Reviewing a minibinder against bacterial inorganic diphosphatase

Target, bacterial inorganic diphosphatase: MVSMFTKAIDFLGKTVSVHIDRPLHTKHPKHGWVYELNYGFVPHTKSPDREELDVYVIGVNKPVEKFAGVCVTIIHRTNDDDNKLIVVSEDQKEYY

Starting binder: QKNLKLIIEIFKILPQIFPGYSEEEILKALEKLAKKLEKNKKKIKKIRLTIDGNETFIFYFLGDEEEEEQ

Here is the predicted structure of the unmutated complex.
Amino acid sequence: MVSMFTKAIDFLGKTVSVHIDRPLHTKHPKHGWVYELNYGFVPHTKSPDREELDVYVIGVNKPVEKFAGVCVTIIHRTNDDDNKLIVVSEDQKEYY
Amino acid sequence: QKNLKLIIEIFKILPQIFPGYSEEEILKALEKLAKKLEKNKKKIKKIRLTIDGNETFIFYFLGDEEEEEQ
């Protein structure tokens, strides 16, 4: 009844602290393509696929290792219950 | 127009998020998303899209200008 997984929807409109483990401009170690956005996760969260909740940061044109911003979009693929947060800096949220 | 910037940025990342789709399929889905976002005036916009027959995505967007004066 009570889910032990993090509900991605609870982050919509909230400030989110993000740990970036795939910084902008770094190369995917397996597939070879280059990350075009800072990609990371929200620490201490649980997704159904046993990983922390994934986050893409937009509007930041330099690689970073940590970021804090506002979640403005959630993309949920229902087939495998995969959720991605889209986070922007707080001073840019009015653009998006 | 505000949502247009966000949709453009999402388009840039969709191939990495959903690698099994052609650019044409992604573009058509984004156009449909943009039209549904324009019509949706709610504070939290929940938009369901089915891509290529069977895969379903739910997009949640913050609405703008939605006052709580129902």
């Amino acid at each position: 009844m009570v889910s032990m997984f993090t509900k991605a929807i609870d982050f919509l409109g909230k400030t989110v602290s993000v740990h970036i483990d795939r910084p902008l401009h770094t190369k995917h170690p397996k597939h070879g393509w280059v990350y075009e956005l800072n990609y990371g996760f929200v620490p201490h969260t649980k997704s159904p696929d046993r990983e922390e909740l994934d986050v893409y940061v937009i509007g930041v044109n330099k690689p970073v290792e940590k970021f804090a911003g506002v979640c403005v979009t959630i993309i949920h693929r229902t087939n495998d219950d995969d959720n991605k947060l889209i986070v922007v800096s707080e001073d840019q949220k009015e653009y998006y | 127009q505000k949502n247009l910037k966000l949709i453009i940025e999402i388009f840039k990342i969709l191939p990495q998020i959903f690698p099994g789709y052609s650019e044409e399929e992604i573009l058509k889905a984004l156009e449909k998303l943009a039209k549904k976002l324009e019509k949706n005036k709610k504070k939290i916009k929940k938009i369901r899209l089915t891509i290529d027959g069977n895969e379903t995505f739910i997009f949640y967007f913050l609405g703008d200008e939605e006052e709580e004066e129902q």

All structures and outcomes here are computed predictions that no measurement has verified.

Trial 1 mutates binder Gln16 to Glu, with no predicted gain or loss. This first-helix residue stays against target Trp33 and adds a hydrogen bond to target Tyr56. Binder Phe18 meanwhile leaves target Ile75 and Arg77, which may cancel any benefit. The starting design remains the current lead.

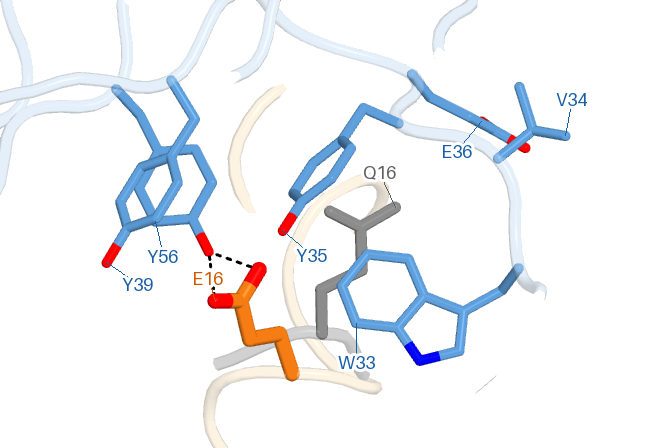
Gln16 to Glu, with the old side chain gray, the new one orange, and target residues including Trp33 and Tyr56 blue. Throughout, dashed lines are the polar contacts of just the one model drawn; the text goes by what most predictions agree on, which may be fewer bonds.

Trial 2 combines Glu9 to Pro with Ile10 to Lys, and binding is predicted to be looser than in the current lead. Position 9 loses target Ile58, although Lys10 now reaches it and target Tyr96. Proline may distort the first helix, or lysine may suit these nonpolar neighbors poorly. Neither is kept.

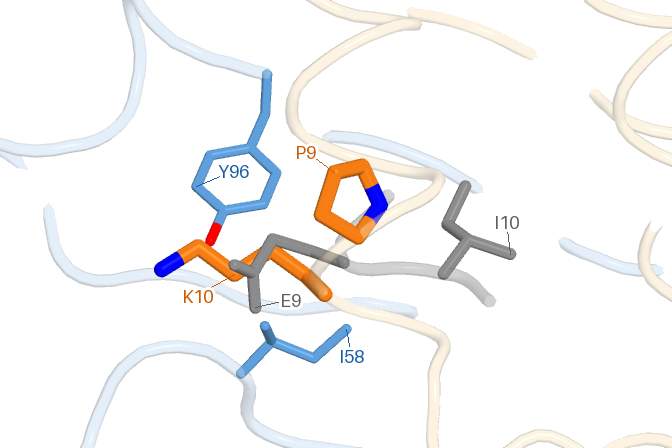
Glu9 to Pro and Ile10 to Lys near target Ile58 and Tyr96, with the old binder laid onto the new pose.

Trial 3 changes Phe57 to Leu, and the modelled variant binds more favorably than the current lead. On the binder's second strand, phenylalanine rests against target Arg77; leucine keeps that contact and adds target Ile75. The smaller, branched side chain seems to fit better, and binder Ile10 also settles against target Thr73 and Ile86. This becomes the current lead.

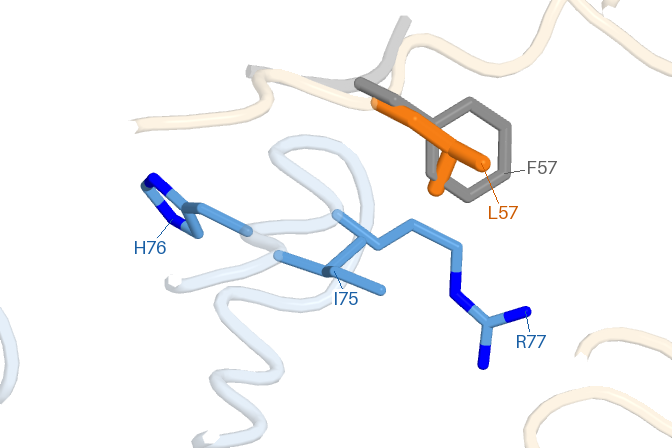
Phe57 to Leu beside target Ile75, His76 and Arg77.

Trial 4 pairs Leu14 to Phe with Gln16 to Glu, which is expected to leave the binder less able to bind. Position 14 loses a glancing contact with target Ile75. Position 16 trades hydrogen bonds to the target backbone at Val34 and Glu36 for one to Tyr35. Either helix mutation could be responsible, and both are dropped.

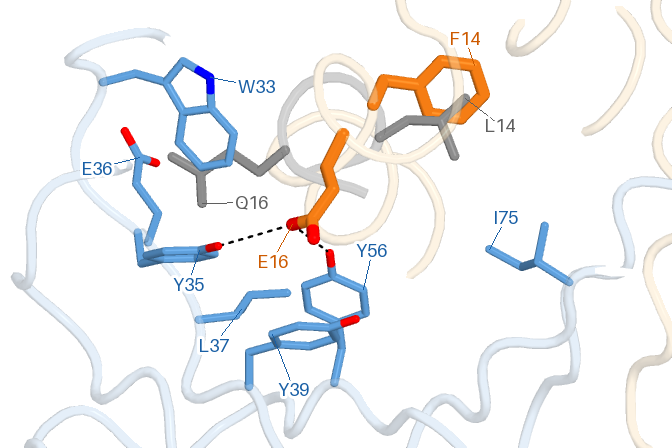
Leu14 to Phe and Gln16 to Glu with target Tyr35, Glu36, Tyr56 and Ile75.

Trial 5 makes Pro15 to Lys and Glu68 to Lys, and the predicted hold on the target is stronger. Lys15 forms a salt bridge with target Glu36, where proline had no lasting contact, and removing proline may also steady the helix. Loop position 68 stays off the interface, so Lys15 is the likelier cause, though it is not tested alone. Both enter the current lead.

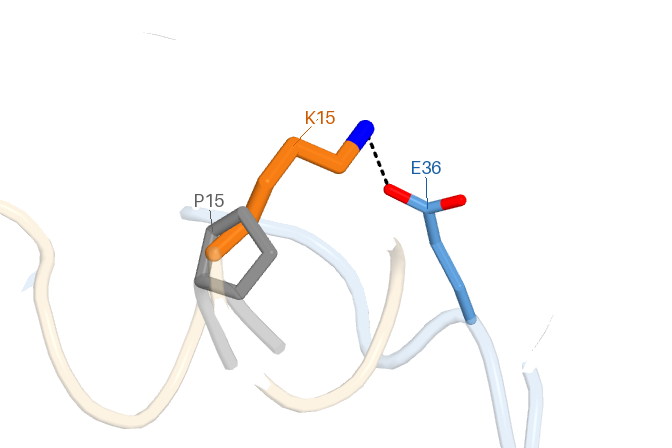
Pro15 to Lys beside target Glu36.

Trial 6 swaps in Glu24 to Lys and Phe59 to Ile, leaving computed binding about the same. Position 24, in the second helix, engages the target in neither form. On the second strand, Ile59 meets target Ile75 as phenylalanine does, suggesting that the ring is dispensable. The current lead stands.

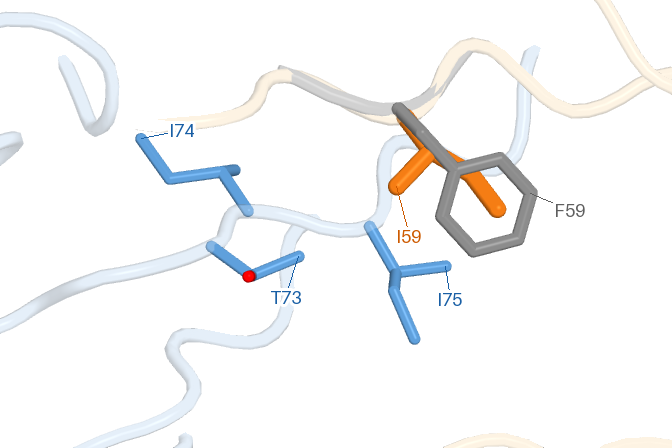
Phe59 to Ile beside target Thr73, Ile74 and Ile75.

Trial 7 applies Gln16 to Glu to the current lead, for no predicted gain or loss. Glutamate keeps the hydrogen bond to target Tyr56 and adds one to the backbone of target Glu36, but gives up packing against target Trp33 and Tyr56. The exchange appears even, and Gln16 stays.

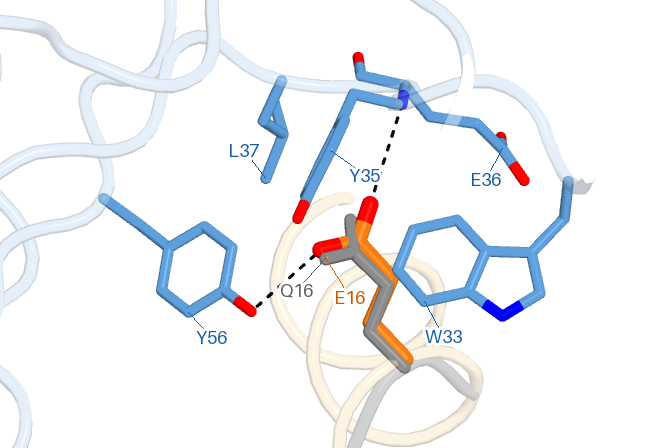
Gln16 to Glu among target Trp33, Tyr35, Glu36 and Tyr56.

Trial 8 combines Leu6 to Val with Phe59 to Thr, and predicted binding is far looser. Val6 still touches target Tyr96 from the first helix. Thr59 makes a backbone hydrogen bond with target Ile74 but loses the packing against Ile75. Since isoleucine is tolerated here, a small polar residue probably covers this hydrophobic spot poorly, though Val6 may contribute. Both are discarded.

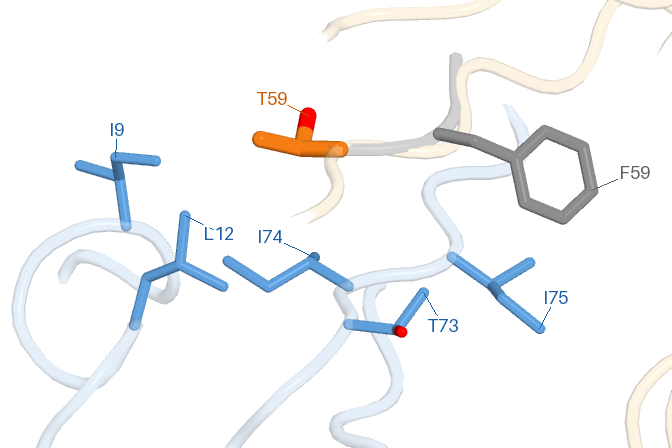
Phe59 to Thr near target Thr73, Ile74 and Ile75.

Trial 9 introduces Lys5 to Trp and Thr56 to Tyr, and the modelled variant binds less favorably. Trp5 retains target Tyr96, and Tyr56 retains backbone pairing with target Thr78. Along the same strand, however, binder Glu55, Leu57 and Ile58 lose contacts with target Asn79, Ile75 and His76, respectively. The bulky tyrosine may disturb its neighbors, but its effect is not isolated. Neither is kept.

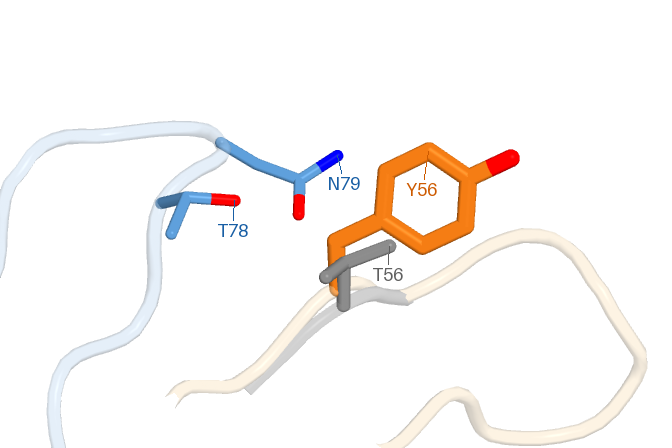
Thr56 to Tyr beside target Thr78 and Asn79.

Trial 10 pairs Glu9 to Val with Leu57 to His, which is expected to leave the binder much less able to bind. Val9 still meets target Ile58, while His57 keeps target Arg77 but loses Ile75. A polar ring plausibly undoes the hydrophobic fit of leucine, and valine's low helix propensity could add to the cost. The current lead is unchanged.

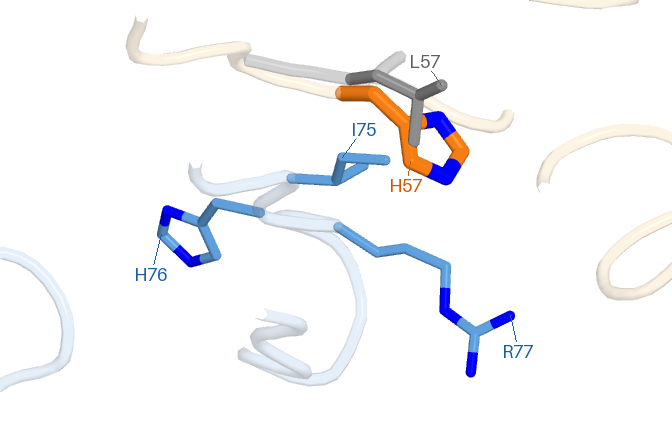
Leu57 to His beside target Ile75, His76 and Arg77.

Trial 11 makes Glu9 to Met and Phe61 to Val, and the predicted hold is essentially unchanged. Methionine preserves the contact with target Ile58. On the second strand, Val61 only grazes target Val72 and Thr73, so the ring's fuller contact with Thr73 may matter little, unless methionine compensates. Neither is adopted.

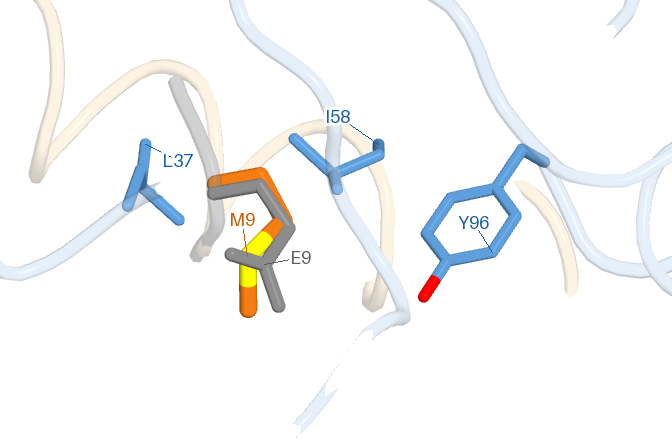
Glu9 to Met near target Leu37, Ile58 and Tyr96.

Trial 12 swaps in Ile58 to Val and Leu62 to Ile without appreciably altering computed binding. Val58 stays paired with target His76 but no longer reaches Thr78. Ile62 keeps target Leu12 and Gly13 while losing its packing and backbone bond with Val72. These strand positions seem to tolerate similar hydrophobic residues, and the current lead stands.

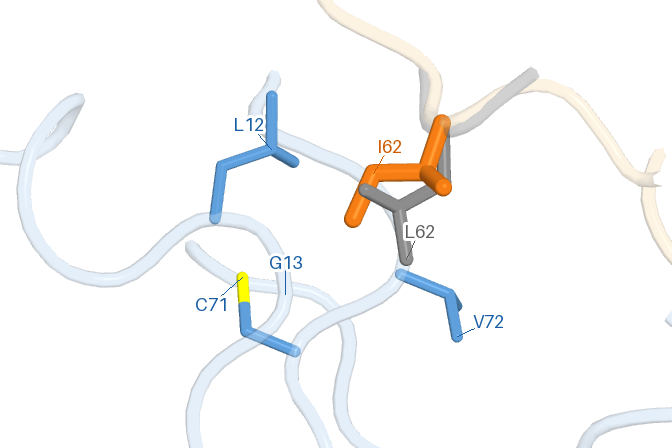
Leu62 to Ile near target Leu12, Gly13 and Val72.

Trial 13 combines Gln16 to Glu with Thr50 to Asp, and the prediction shows neither gain nor loss. Glu16 again hydrogen bonds to target Tyr56 and the backbone of target Glu36, apparently standing in for glutamine. Position 50, on the first strand, has no stable target contact before or after. Neither is carried forward.

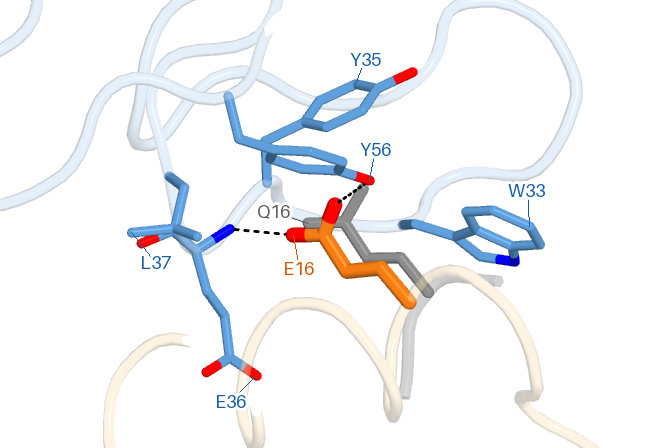
Gln16 to Glu with target Tyr35, Glu36 and Tyr56.

Trial 14 tests Phe59 to Ile alone, and predicted binding is practically indistinguishable from the current lead. Contact with target Ile75 persists, as in trial 6, supporting the idea that either large hydrophobic side chain serves. Phe59 stays.

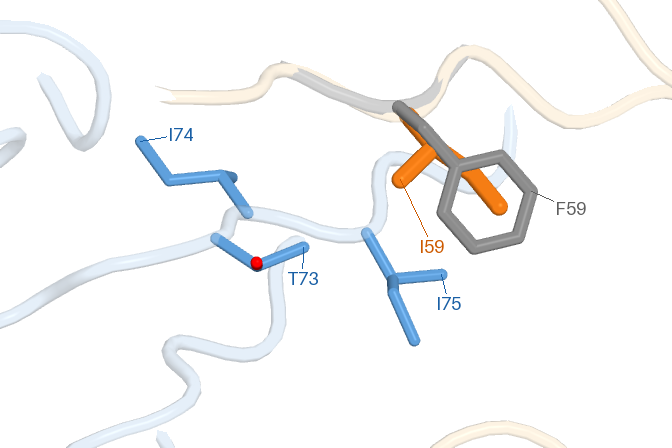
Phe59 to Ile with target Thr73, Ile74 and Ile75.

Trial 15 introduces Glu9 to Leu and Gln16 to Met, and the modelled variant binds far less favorably. Leu9 adds target Tyr96 and Met16 adds target Leu37, but the hydrogen bond to target Tyr56 disappears, and binder Lys12 leaves target Glu36 and Leu37. Extra hydrophobic contact may be a poor replacement for that polar bond, although Leu9 could share the blame. Both are dropped.

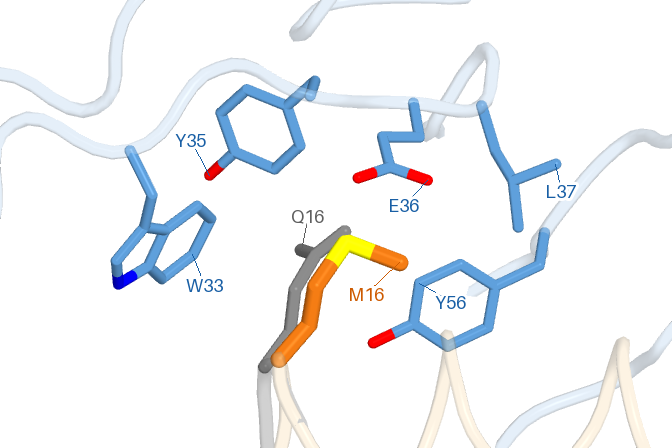
Gln16 to Met among target Trp33, Tyr35, Leu37 and Tyr56.

Trial 16 pairs Leu62 to Tyr with Asp64 to Phe, which is expected to leave the binder better able to bind. Tyr62 keeps target Leu12 and Gly13 and the backbone bond with Val72. In the following loop, where aspartate had no lasting contact, Phe64 lies against target Val70, Val72 and Lys93. Covering this largely nonpolar patch probably explains the gain, though neither mutation is tested alone. Both join the current lead.

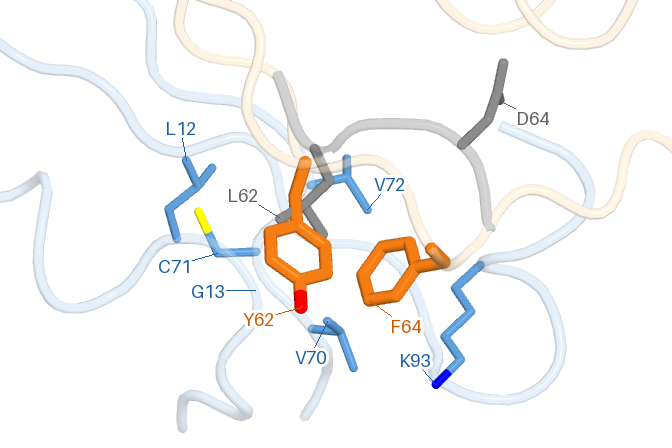
Leu62 to Tyr and Asp64 to Phe with target Leu12, Gly13, Val70, Val72 and Lys93.

Trial 17 makes Leu14 to Phe and Gln16 to Glu in this new background, and the predicted hold is weaker. Glu16 reproduces glutamine's contacts, position 14 stays off the target, and binder Ile58 loses packing against target His76. The contacts explain little. Because Glu16 alone is neutral in earlier backgrounds, suspicion falls on Phe14, which may crowd the binder's own fold. Neither is kept.

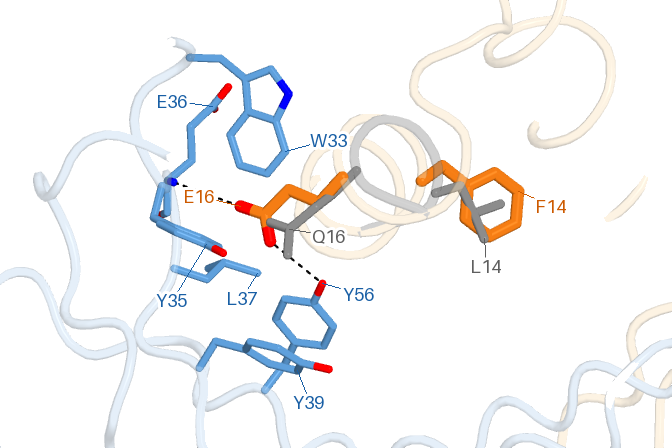
Leu14 to Phe and Gln16 to Glu with target Trp33, Tyr35 and Tyr56.

Trial 18 swaps in Glu9 to Asn, leaving computed binding about the same. Asparagine touches target Ile58 as glutamate does, so this helix position appears not to need a negative charge. Glu9 stays.

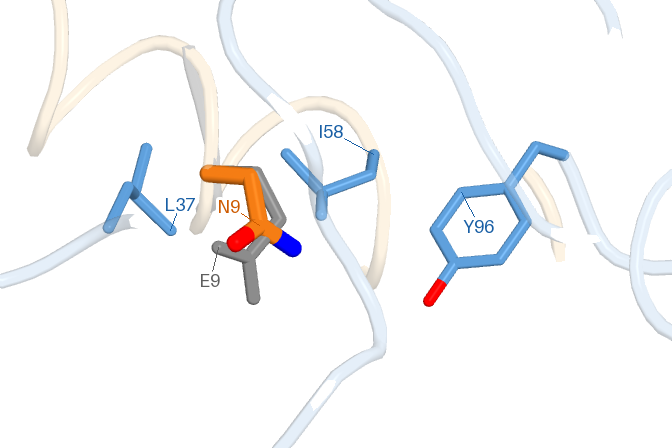
Glu9 to Asn near target Leu37, Ile58 and Tyr96.

The best design is the one from trial 16, carrying Pro15 to Lys, Phe57 to Leu, Leu62 to Tyr, Asp64 to Phe and Glu68 to Lys. It is predicted to bind far better than the start, with a confidently modelled interface.

Final binder: QKNLKLIIEIFKILKQIFPGYSEEEILKALEKLAKKLEKNKKKIKKIRLTIDGNETLIFYFYGFEEEKEQ

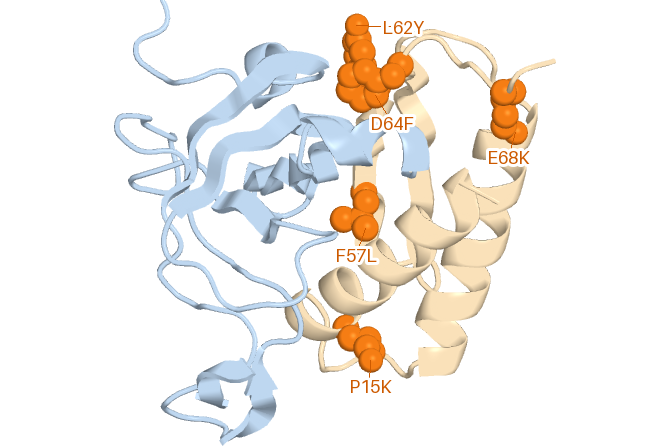
The final complex, with the target pale blue, the binder pale orange and side chains that differ from the start as orange spheres.

The predictions favor a binder strand that pairs with the target's backbone, joining binder positions 56, 58, 60 and 62 to target Thr78, His76, Ile74 and Val72. Target Ile75 is best covered by hydrophobic side chains, with leucine at binder position 57 and phenylalanine or isoleucine at 59. At one end of the strand, binder Glu55 forms a salt bridge with target Arg77, though its worth is untested. At the other, binder Tyr62 and Phe64 together give favorable aromatic cover around target Leu12, Val70 and Val72.

On the first helix, the predictions favor lysine at 15, facing target Glu36, and glutamine or glutamate at 16, able to hydrogen bond with target Tyr56. Binder position 9 accepts glutamate, asparagine and apparently methionine against target Ile58. They argue against polar residues at binder positions 57 and 59, proline within the helix, aromatic bulk at 14 or 56, and methionine at 16, with the caution that each of these warnings rests on paired mutations.